Swaps in a minibinder against ribonuclease HII

The target was a bacterial ribonuclease HII.

Target sequence: MIMTILYQNDIEFFNTHGLFAGIDEAGRGALAGPVVTAAVILNYNTLIEGINDSKLLTPKKREELYWQIVESAIDYSIVEISPAYIDRYNILRATLLGFKKAFFQLKSKPRYCLIDGRDIHSELKPYAKAIIKGDQLYASIAAASILAKVHRDKLMLAYDDIYPEYGFASNKGYGTAYHAKMICSYGLSPIHRKSFKIPEVTRS

Starting binder: MIERIKETPETAEALRIVKQIFATKRRLNDGDITQAEYDQIMRDNRPRNRRAKDIIEIWLQENDVAFGDFLAQVQ

Folding the sequences together gives this model.
């Protein structure tokens, strides 16, 4: 296998700085459900084919990669930040808290992490570098995006069994026209982010 | 965590009902009941089911219990 640029960037950082985690989230823009953050320390002796930004992968491929990552990674963590926390802290602060928790829950206690995006929790700043579109640049961040996305999708499928009114199996809590219409009909559930604005339902 | 949920009669009953909700979906997926039968069961129990699942979800959020951890214990 030809070494991908994502792995090359990871390995270059590793050779310079030692063990590090890639960190990303899923579900930041959803109207319902938790935001999920993940941290991953990859094992460069076991390269995983096809690691890429989770949004560029089919659901089946994401699930295959999810298990390959959890089986071979040196370490990983997955954190759920509840709708109540999101409402209390706002979405930015809740997401940054999730990144902090994901990093500090790692058993390996790496010195460094690379975080997707532009913002870093103040307590993470000594350890972290923000990488805009990092899931397209670092294999460890891409792996974290896969873990977060697959984990959150599984949660939303289970929530669809609990709250079947909102279409969570399909929309994953995001504000589709159907989801907005059902909120008007059934009201909010306890997993709705009460601080979020509901998309306008003008086509009823 | 399951034992903590059972500490009051209200949350213990809500947990029992939520487990029934998951069990009924498994019966549908296993072919033990039809979609029409599943839909009828869910319609017949909607108010009770809604109260129970709301009680459980609020408990999880108040106690900082991840939904994924709850699922691992009840499925």
């Amino acid at each position: 296998m030809i070494m991908t640029i994502l792995y090359q960037n990871d390995i270059e950082f590793f050779n310079t700085h030692g063990l590090f985690a890639g960190i990303d989230e899923a579900g930041r823009g959803a109207l319902a459900g938790p935001v999920v953050t993940a941290a991953v320390i990859l094992n460069y002796n076991t390269l995983i084919e096809g690691i890429n930004d989770s949004k560029l992968l089919t659901p089946k491929k994401r699930e295959e990669l999810y298990w390959q990552i959890v089986e071979s990674a040196i370490d990983y963590s997955i954190v759920e930040i509840s709708p109540a926390y999101i409402d209390r802290y706002n979405i930015l602060r809740a997401t940054l808290l999730g990144f902090k928790k994901a990093f500090f829950q790692l058993k390996s206690k790496p010195r460094y992490c690379l975080i997707d995006g532009r913002d870093i929790h103040s307590e993470l700043k000594p350890y972290a570098k923000a990488i805009i579109k990092g899931d397209q640049l670092y294999a460890s961040i891409a792996a974290a995006s896969i873990l977060a996305k697959v984990h959150r999708d599984k949660l939303m499928l289970a929530y669809d069994d609990i709250y079947p009114e909102y279409g969570f199996a399909s929309n994953k809590g995001y504000g589709t026209a159907y989801h907005a219409k059902m909120i008007c009909s059934y009201g909010l559930s306890p997993i709705h982010r009460k601080s979020f604005k509901i998309p306008e339902v003008t086509r009823s | 965590m399951i034992e903590r949920i059972k500490e009051t009669p209200e949350t213990a009953e809500a947990l029992r009902i939520v487990k029934q909700i998951f069990a009924t979906k498994r019966r549908l997926n296993d072919g033990d009941i039809t979609q029409a039968e599943y839909d009828q069961i869910m319609r017949d129990n909607r108010p009770r089911n809604r109260r129970a699942k709301d009680i459980i979800e609020i408990w999880l959020q108040e106690n900082d219990v991840a939904f994924g951890d709850f699922l691992a214990q009840v499925q």

The structures and effects on binding described here were computed, so they are plausible estimates rather than measurements.

Candidate 1. Swapped into the starting binder, G68H was predicted to impair binding severely. In the binder's fourth helix, G68 had hydrogen-bonded through its backbone to target E80, a strand residue. Histidine kept that bond and also rested against target H151, so the contacts did not explain the setback. The starting design remained the current lead.

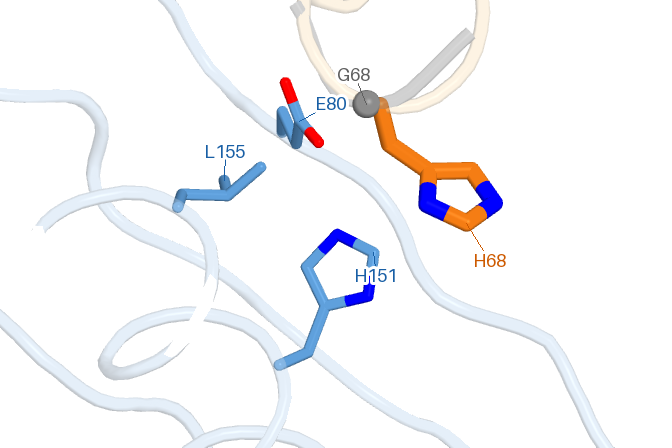
G68H near target E80, H151 and L155, with the old side chain in gray, the new one in orange and target residues in blue. In every panel, a dashed line is a polar contact in that particular model; some don't hold up in repeat predictions, and the text doesn't count them.

Candidate 2. Following F67Q, the binder was expected to bind much less tightly. In the fourth helix, F67 had lain across target L155, A158, Y159 and I162, a largely nonpolar helical surface. Glutamine kept its backbone bond to target E80 but no longer reached A158 or I162, and binder F22, K53 and L71 also lost packing. A flexible polar side chain probably covered this patch poorly, and the swap was dropped.

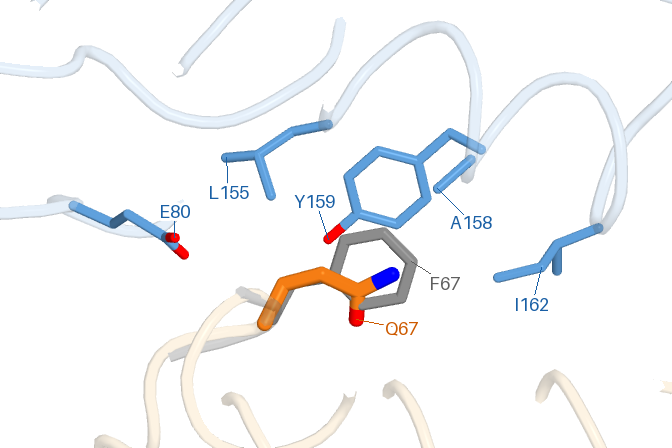
F67Q with target E80, L155, A158, Y159 and I162.

Candidate 3. The E57S variant was judged better than the current lead in predicted binding. In the third helix, E57 had hydrogen-bonded to target Y159 and pressed against Y159, P190 and I191. Serine retained only the P190 contact and formed a hydrogen bond to target Y163. A small hydroxyl group may have suited these nonpolar surroundings better than a carboxylate, which is costly to shield from water. This candidate became the current lead.

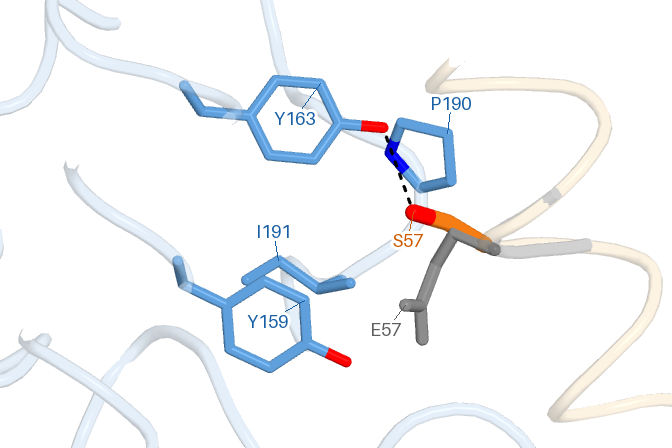
E57S with target Y159, Y163, P190 and I191.

Candidate 4. The computed effect of I21K was strongly unfavorable. In the second helix, I21 had only grazed target D161. Lysine formed a salt bridge with that aspartate and a hydrogen bond to its backbone, while binder F22 lost its packing there. Exposed salt bridges often gain little because water competes for both charges, although that alone would not explain so large a decline. Isoleucine stayed.

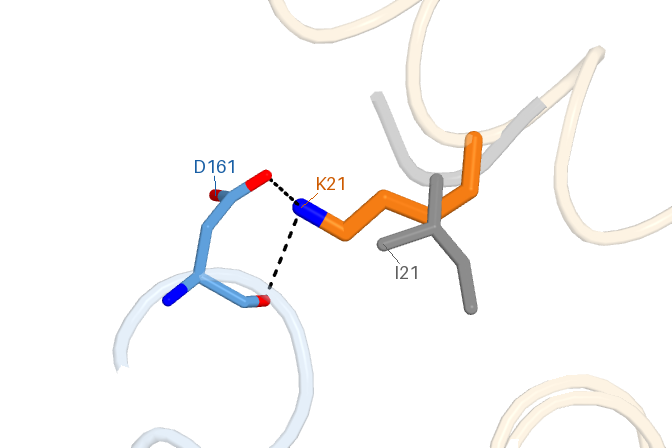
I21K beside target D161.

Candidate 5. Introduced into the current lead, F67Y was predicted to weaken binding sharply. Tyrosine preserved the backbone bond to target E80 and the packing on A158 and Y159, but lost L155 and I162. Elsewhere, binder R50 gained a hydrogen bond to target Y166, and binder F22 came away from D161. In this background the ring seemed to seat less fully on the nonpolar patch, and F67 was retained.

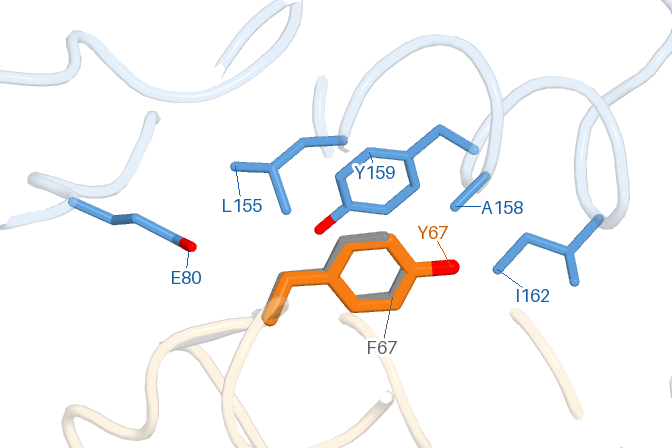
F67Y with target E80, L155, A158, Y159 and I162.

Candidate 6. With F67A, the binder was expected to hold the target far more weakly. Of the patch that phenylalanine had covered, alanine touched only target Y159. Its backbone bond to target E80 vanished, as did the packing of binder A66 there. New hydrogen bonds from binder R50 to target Y166 and the L188 backbone apparently could not make up for the missing ring. The swap was discarded.

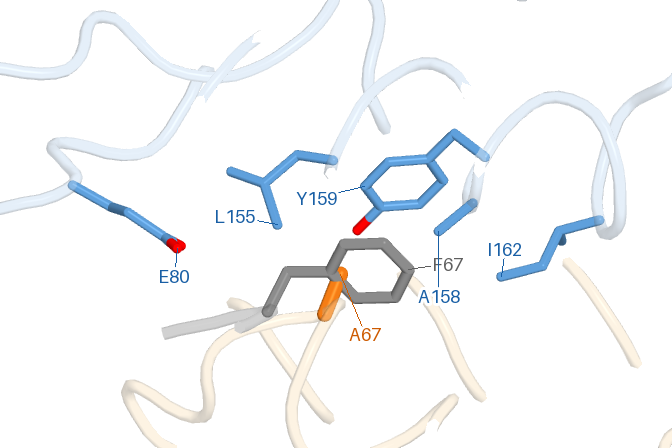
F67A with target E80, L155, A158, Y159 and I162.

Candidate 7. The K53A variant was rated far better in modelled binding. In the third helix, K53 had packed on target I162 and Y163. Alanine preserved that packing and its own backbone bond to Y163, giving up only lysine's hydrogen bond to the I162 backbone. Binder I21 and K25 now packed against target D161, and binder R50 bonded to target Y166. Removing the long side chain plausibly let the surrounding helices settle closer. The current lead now carried E57S and K53A.

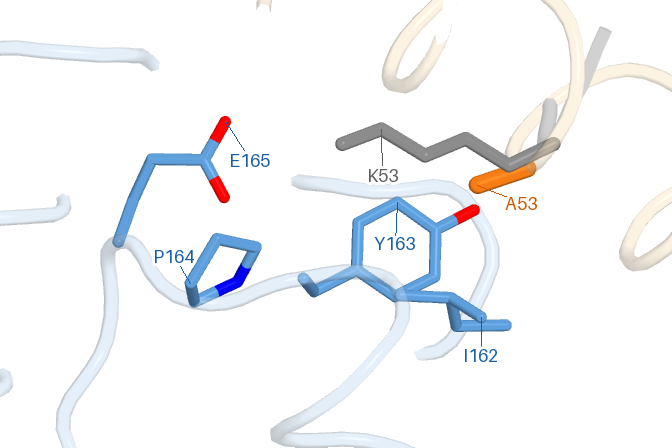
K53A with target I162, Y163, P164 and E165.

Candidate 8. For A53L, the predicted effect was heavily unfavorable. Leucine touched target I162 and Y163 just as alanine had, but binder I21 lost its packing on D161 and I162, and binder F22 lost D161. Binder R46 gained a salt bridge with target E165 and a bond to the I162 backbone. Since both lysine and leucine fared much worse than alanine, bulk here probably held the second helix away from the target. A53 stayed.

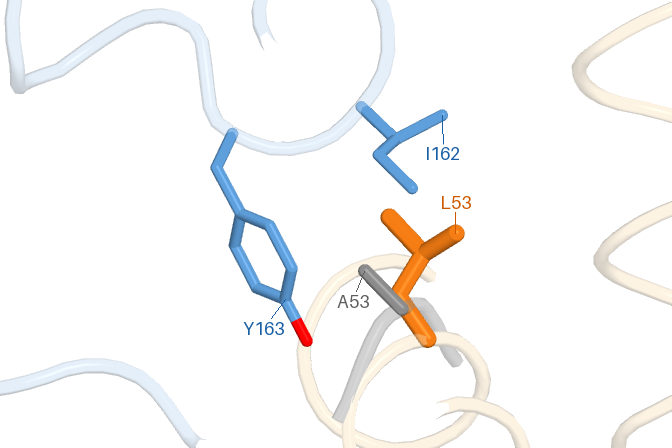
A53L with target I162 and Y163.

Candidate 9. Swapping in Q61F left predicted binding about the same. Late in the third helix, Q61 had packed on target S82 and A84 and hydrogen-bonded to the backbones of A84 and P190. Phenylalanine lost those bonds but spread its packing to P83, P190 and I191. The position appeared to accept either polar or nonpolar contact, and the current lead kept glutamine.

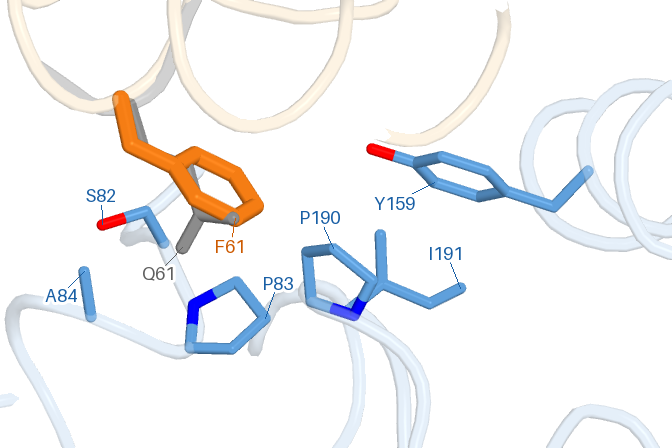
Q61F with target S82, P83, A84, Y159, P190 and I191.

Candidate 10. After L71T, the binder was expected to bind about as tightly as the current lead. In the fourth helix, L71 had rested on target A158, which the shorter threonine hardly reached. This suggested that the leucine contact contributed little, perhaps because binder F67 already covered A158. The swap was not kept.

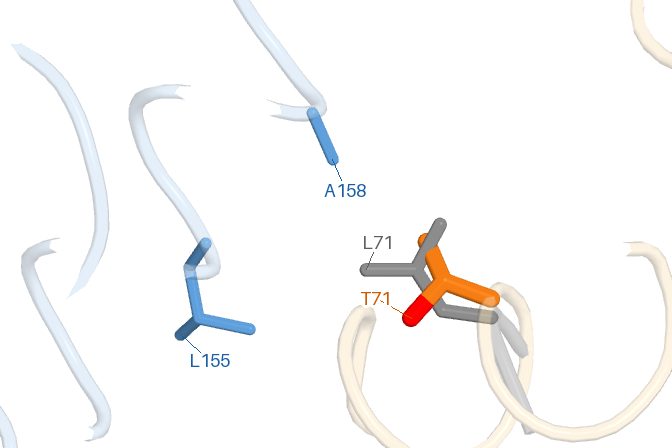
L71T near target L155 and A158.

Candidate 11. The G68H variant, now built on the lead containing S57 and A53, was judged roughly equivalent in predicted binding. Histidine again kept glycine's backbone bond to target E80 and added packing on H151. These were the same local contacts as in candidate 1, so they did not explain the different outcome. The improved interface elsewhere may have made the binder more forgiving. Glycine remained.

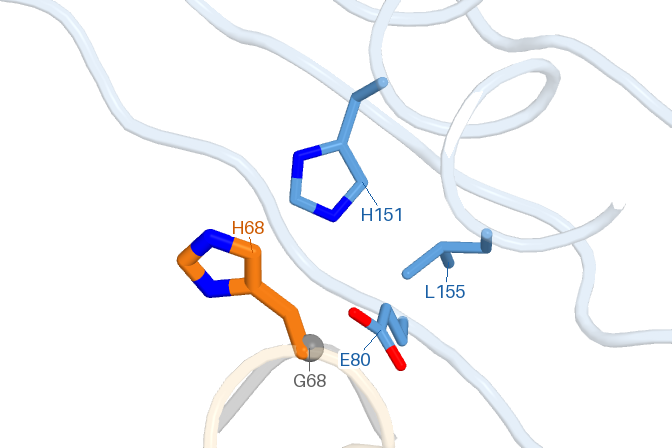
G68H with target E80, H151 and L155.

Candidate 12. The computed effect of N29D was essentially nil. Neither asparagine nor aspartate made lasting contact with the target from this position in the second helix, so the added negative charge had no evident partner to attract or repel. The current lead was unchanged.

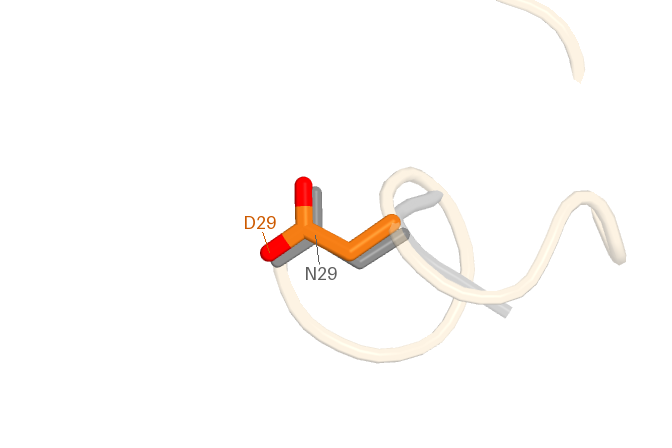
N29D, with no target residue close enough to be drawn.

Candidate 13. Placed in the current lead, F67Y made little difference to predicted binding. Unlike in candidate 5, tyrosine maintained all of phenylalanine's packing on target L155, A158, Y159 and I162. It also kept the backbone bond to E80 and added a hydrogen bond to the A158 backbone. Together, the swaps at this position suggested that full coverage of the patch mattered more than an extra polar bond. F67 stayed.

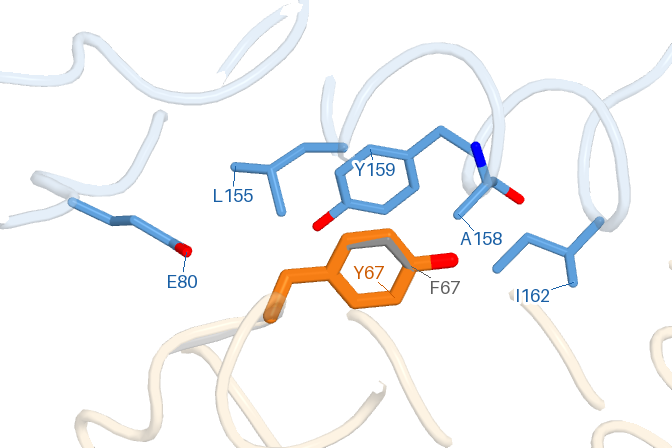
F67Y with target E80, L155, A158, Y159 and I162.

Candidate 14. Following L71F, the binder was predicted to bind much as before. Phenylalanine leaned on target A158 as leucine had, without finding a new partner. With both a smaller and a larger side chain tolerated, this position looked peripheral, and leucine was retained.

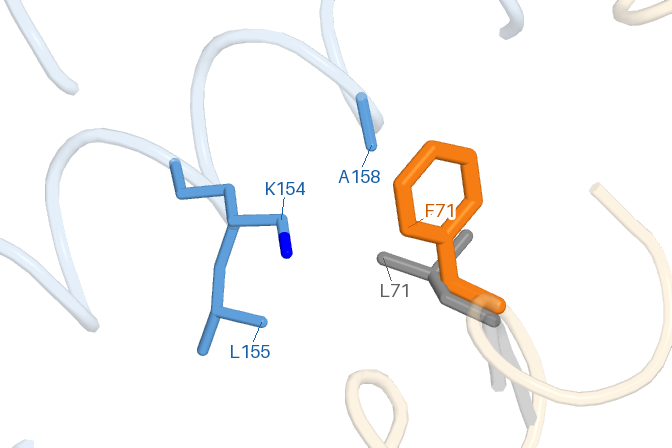
L71F near target K154, L155 and A158.

Candidate 15. The Q61S variant was rated on a par with the current lead in modelled binding. Serine lost glutamine's hydrogen bonds to the target backbone at A84 and P190, left S82 and only brushed A84, while binder S57 picked up packing on P190. As with Q61F, glutamine's bonds seemed dispensable, but removing them offered no advantage and Q61 stayed.

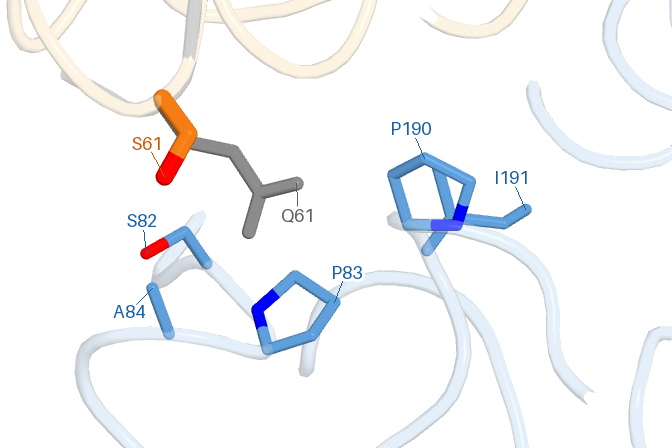
Q61S with target S82, P83, A84, P190 and I191.

Candidate 16. For D54E, the predicted effect was neutral. In the third helix, D54 had bonded to target Y163 through both its side chain and its backbone, and had packed on P190. The longer glutamate lost only the side-chain bond, while binder R50 gained packing on target Y166. Either that bond was minor or the changes offset each other. Aspartate was kept.

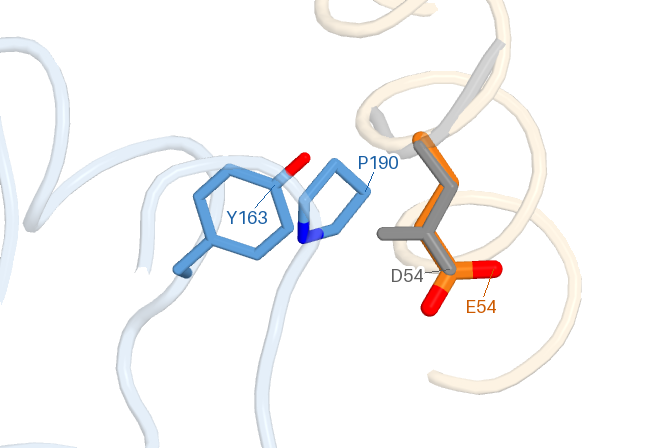
D54E with target Y163 and P190.

Candidate 17. Swapped into the current lead, R46M did not appreciably alter computed binding. Early in the third helix, R46 had hydrogen-bonded to target Y186, and methionine packed against that tyrosine instead. Tyrosine offers both a hydroxyl and an aromatic face, which may explain why either partner served. The swap was not adopted.

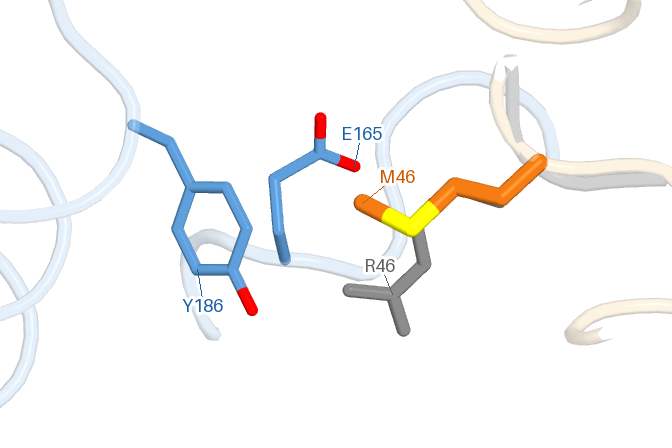
R46M near target E165 and Y186.

Candidate 18. With Q73K, the binder was expected to bind about as well as the current lead. Neither glutamine nor lysine engaged the target consistently from this spot near the end of the fourth helix, so the extra positive charge presumably faced solvent. Glutamine remained.

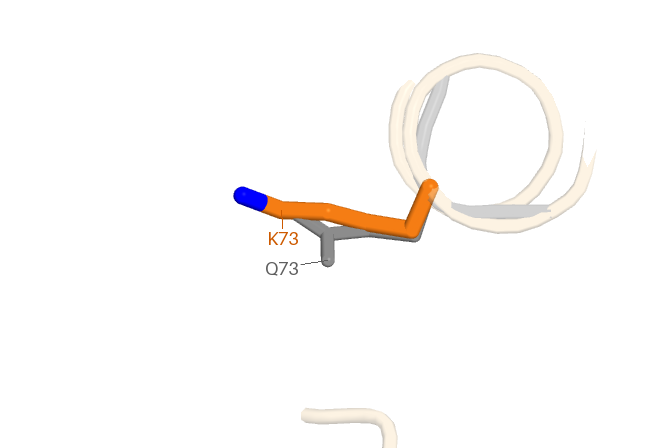
Q73K, with no target residue near enough to be drawn.

The best design overall was candidate 7, which carried E57S and K53A. It was predicted to bind far better than the starting binder, and its interface was modelled with confidence.

Final binder: MIERIKETPETAEALRIVKQIFATKRRLNDGDITQAEYDQIMRDNRPRNRRAADIISIWLQENDVAFGDFLAQVQ

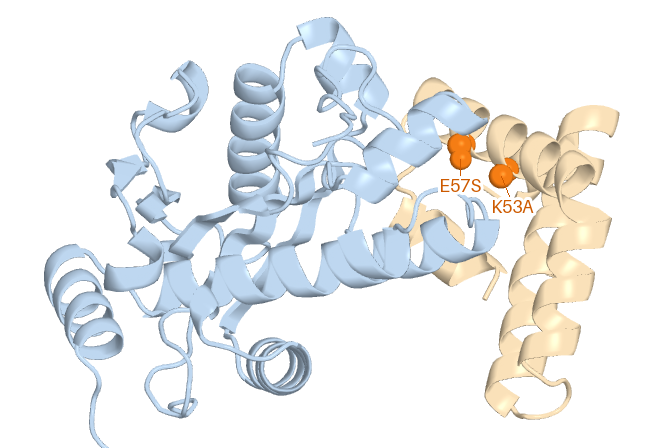
The final complex, with the target in pale blue, the binder in pale orange and the side chains that differ from the start as orange spheres.

The predictions favored an aromatic ring at binder position 67, lying across target L155, A158, Y159 and I162, with the backbone of binder residues 67 and 68 bonded to target E80. Phenylalanine was the safest choice, since tyrosine matched it in only one background and glutamine and alanine fared far worse. They also favored small side chains on the third helix: alanine at 53 against target I162 and Y163, and serine at 57 bonding to Y163.

Around this core, binder I21, F22 and K25 met the target at D161 and I162, R50 engaged E165 and Y166, and D54 and I58 rested on P190. Of these, only 21 and 54 were varied. Binder positions 29, 46, 54, 61, 71 and 73 tolerated the swaps tried without predicted gain, and histidine at 68 was tolerated only in the improved background. The predictions argued against bulk at 53, lysine at 21, a return to glutamate at 57 and any loss of coverage at 67. On this target, they tended to favor close packing over additional hydrogen bonds or salt bridges.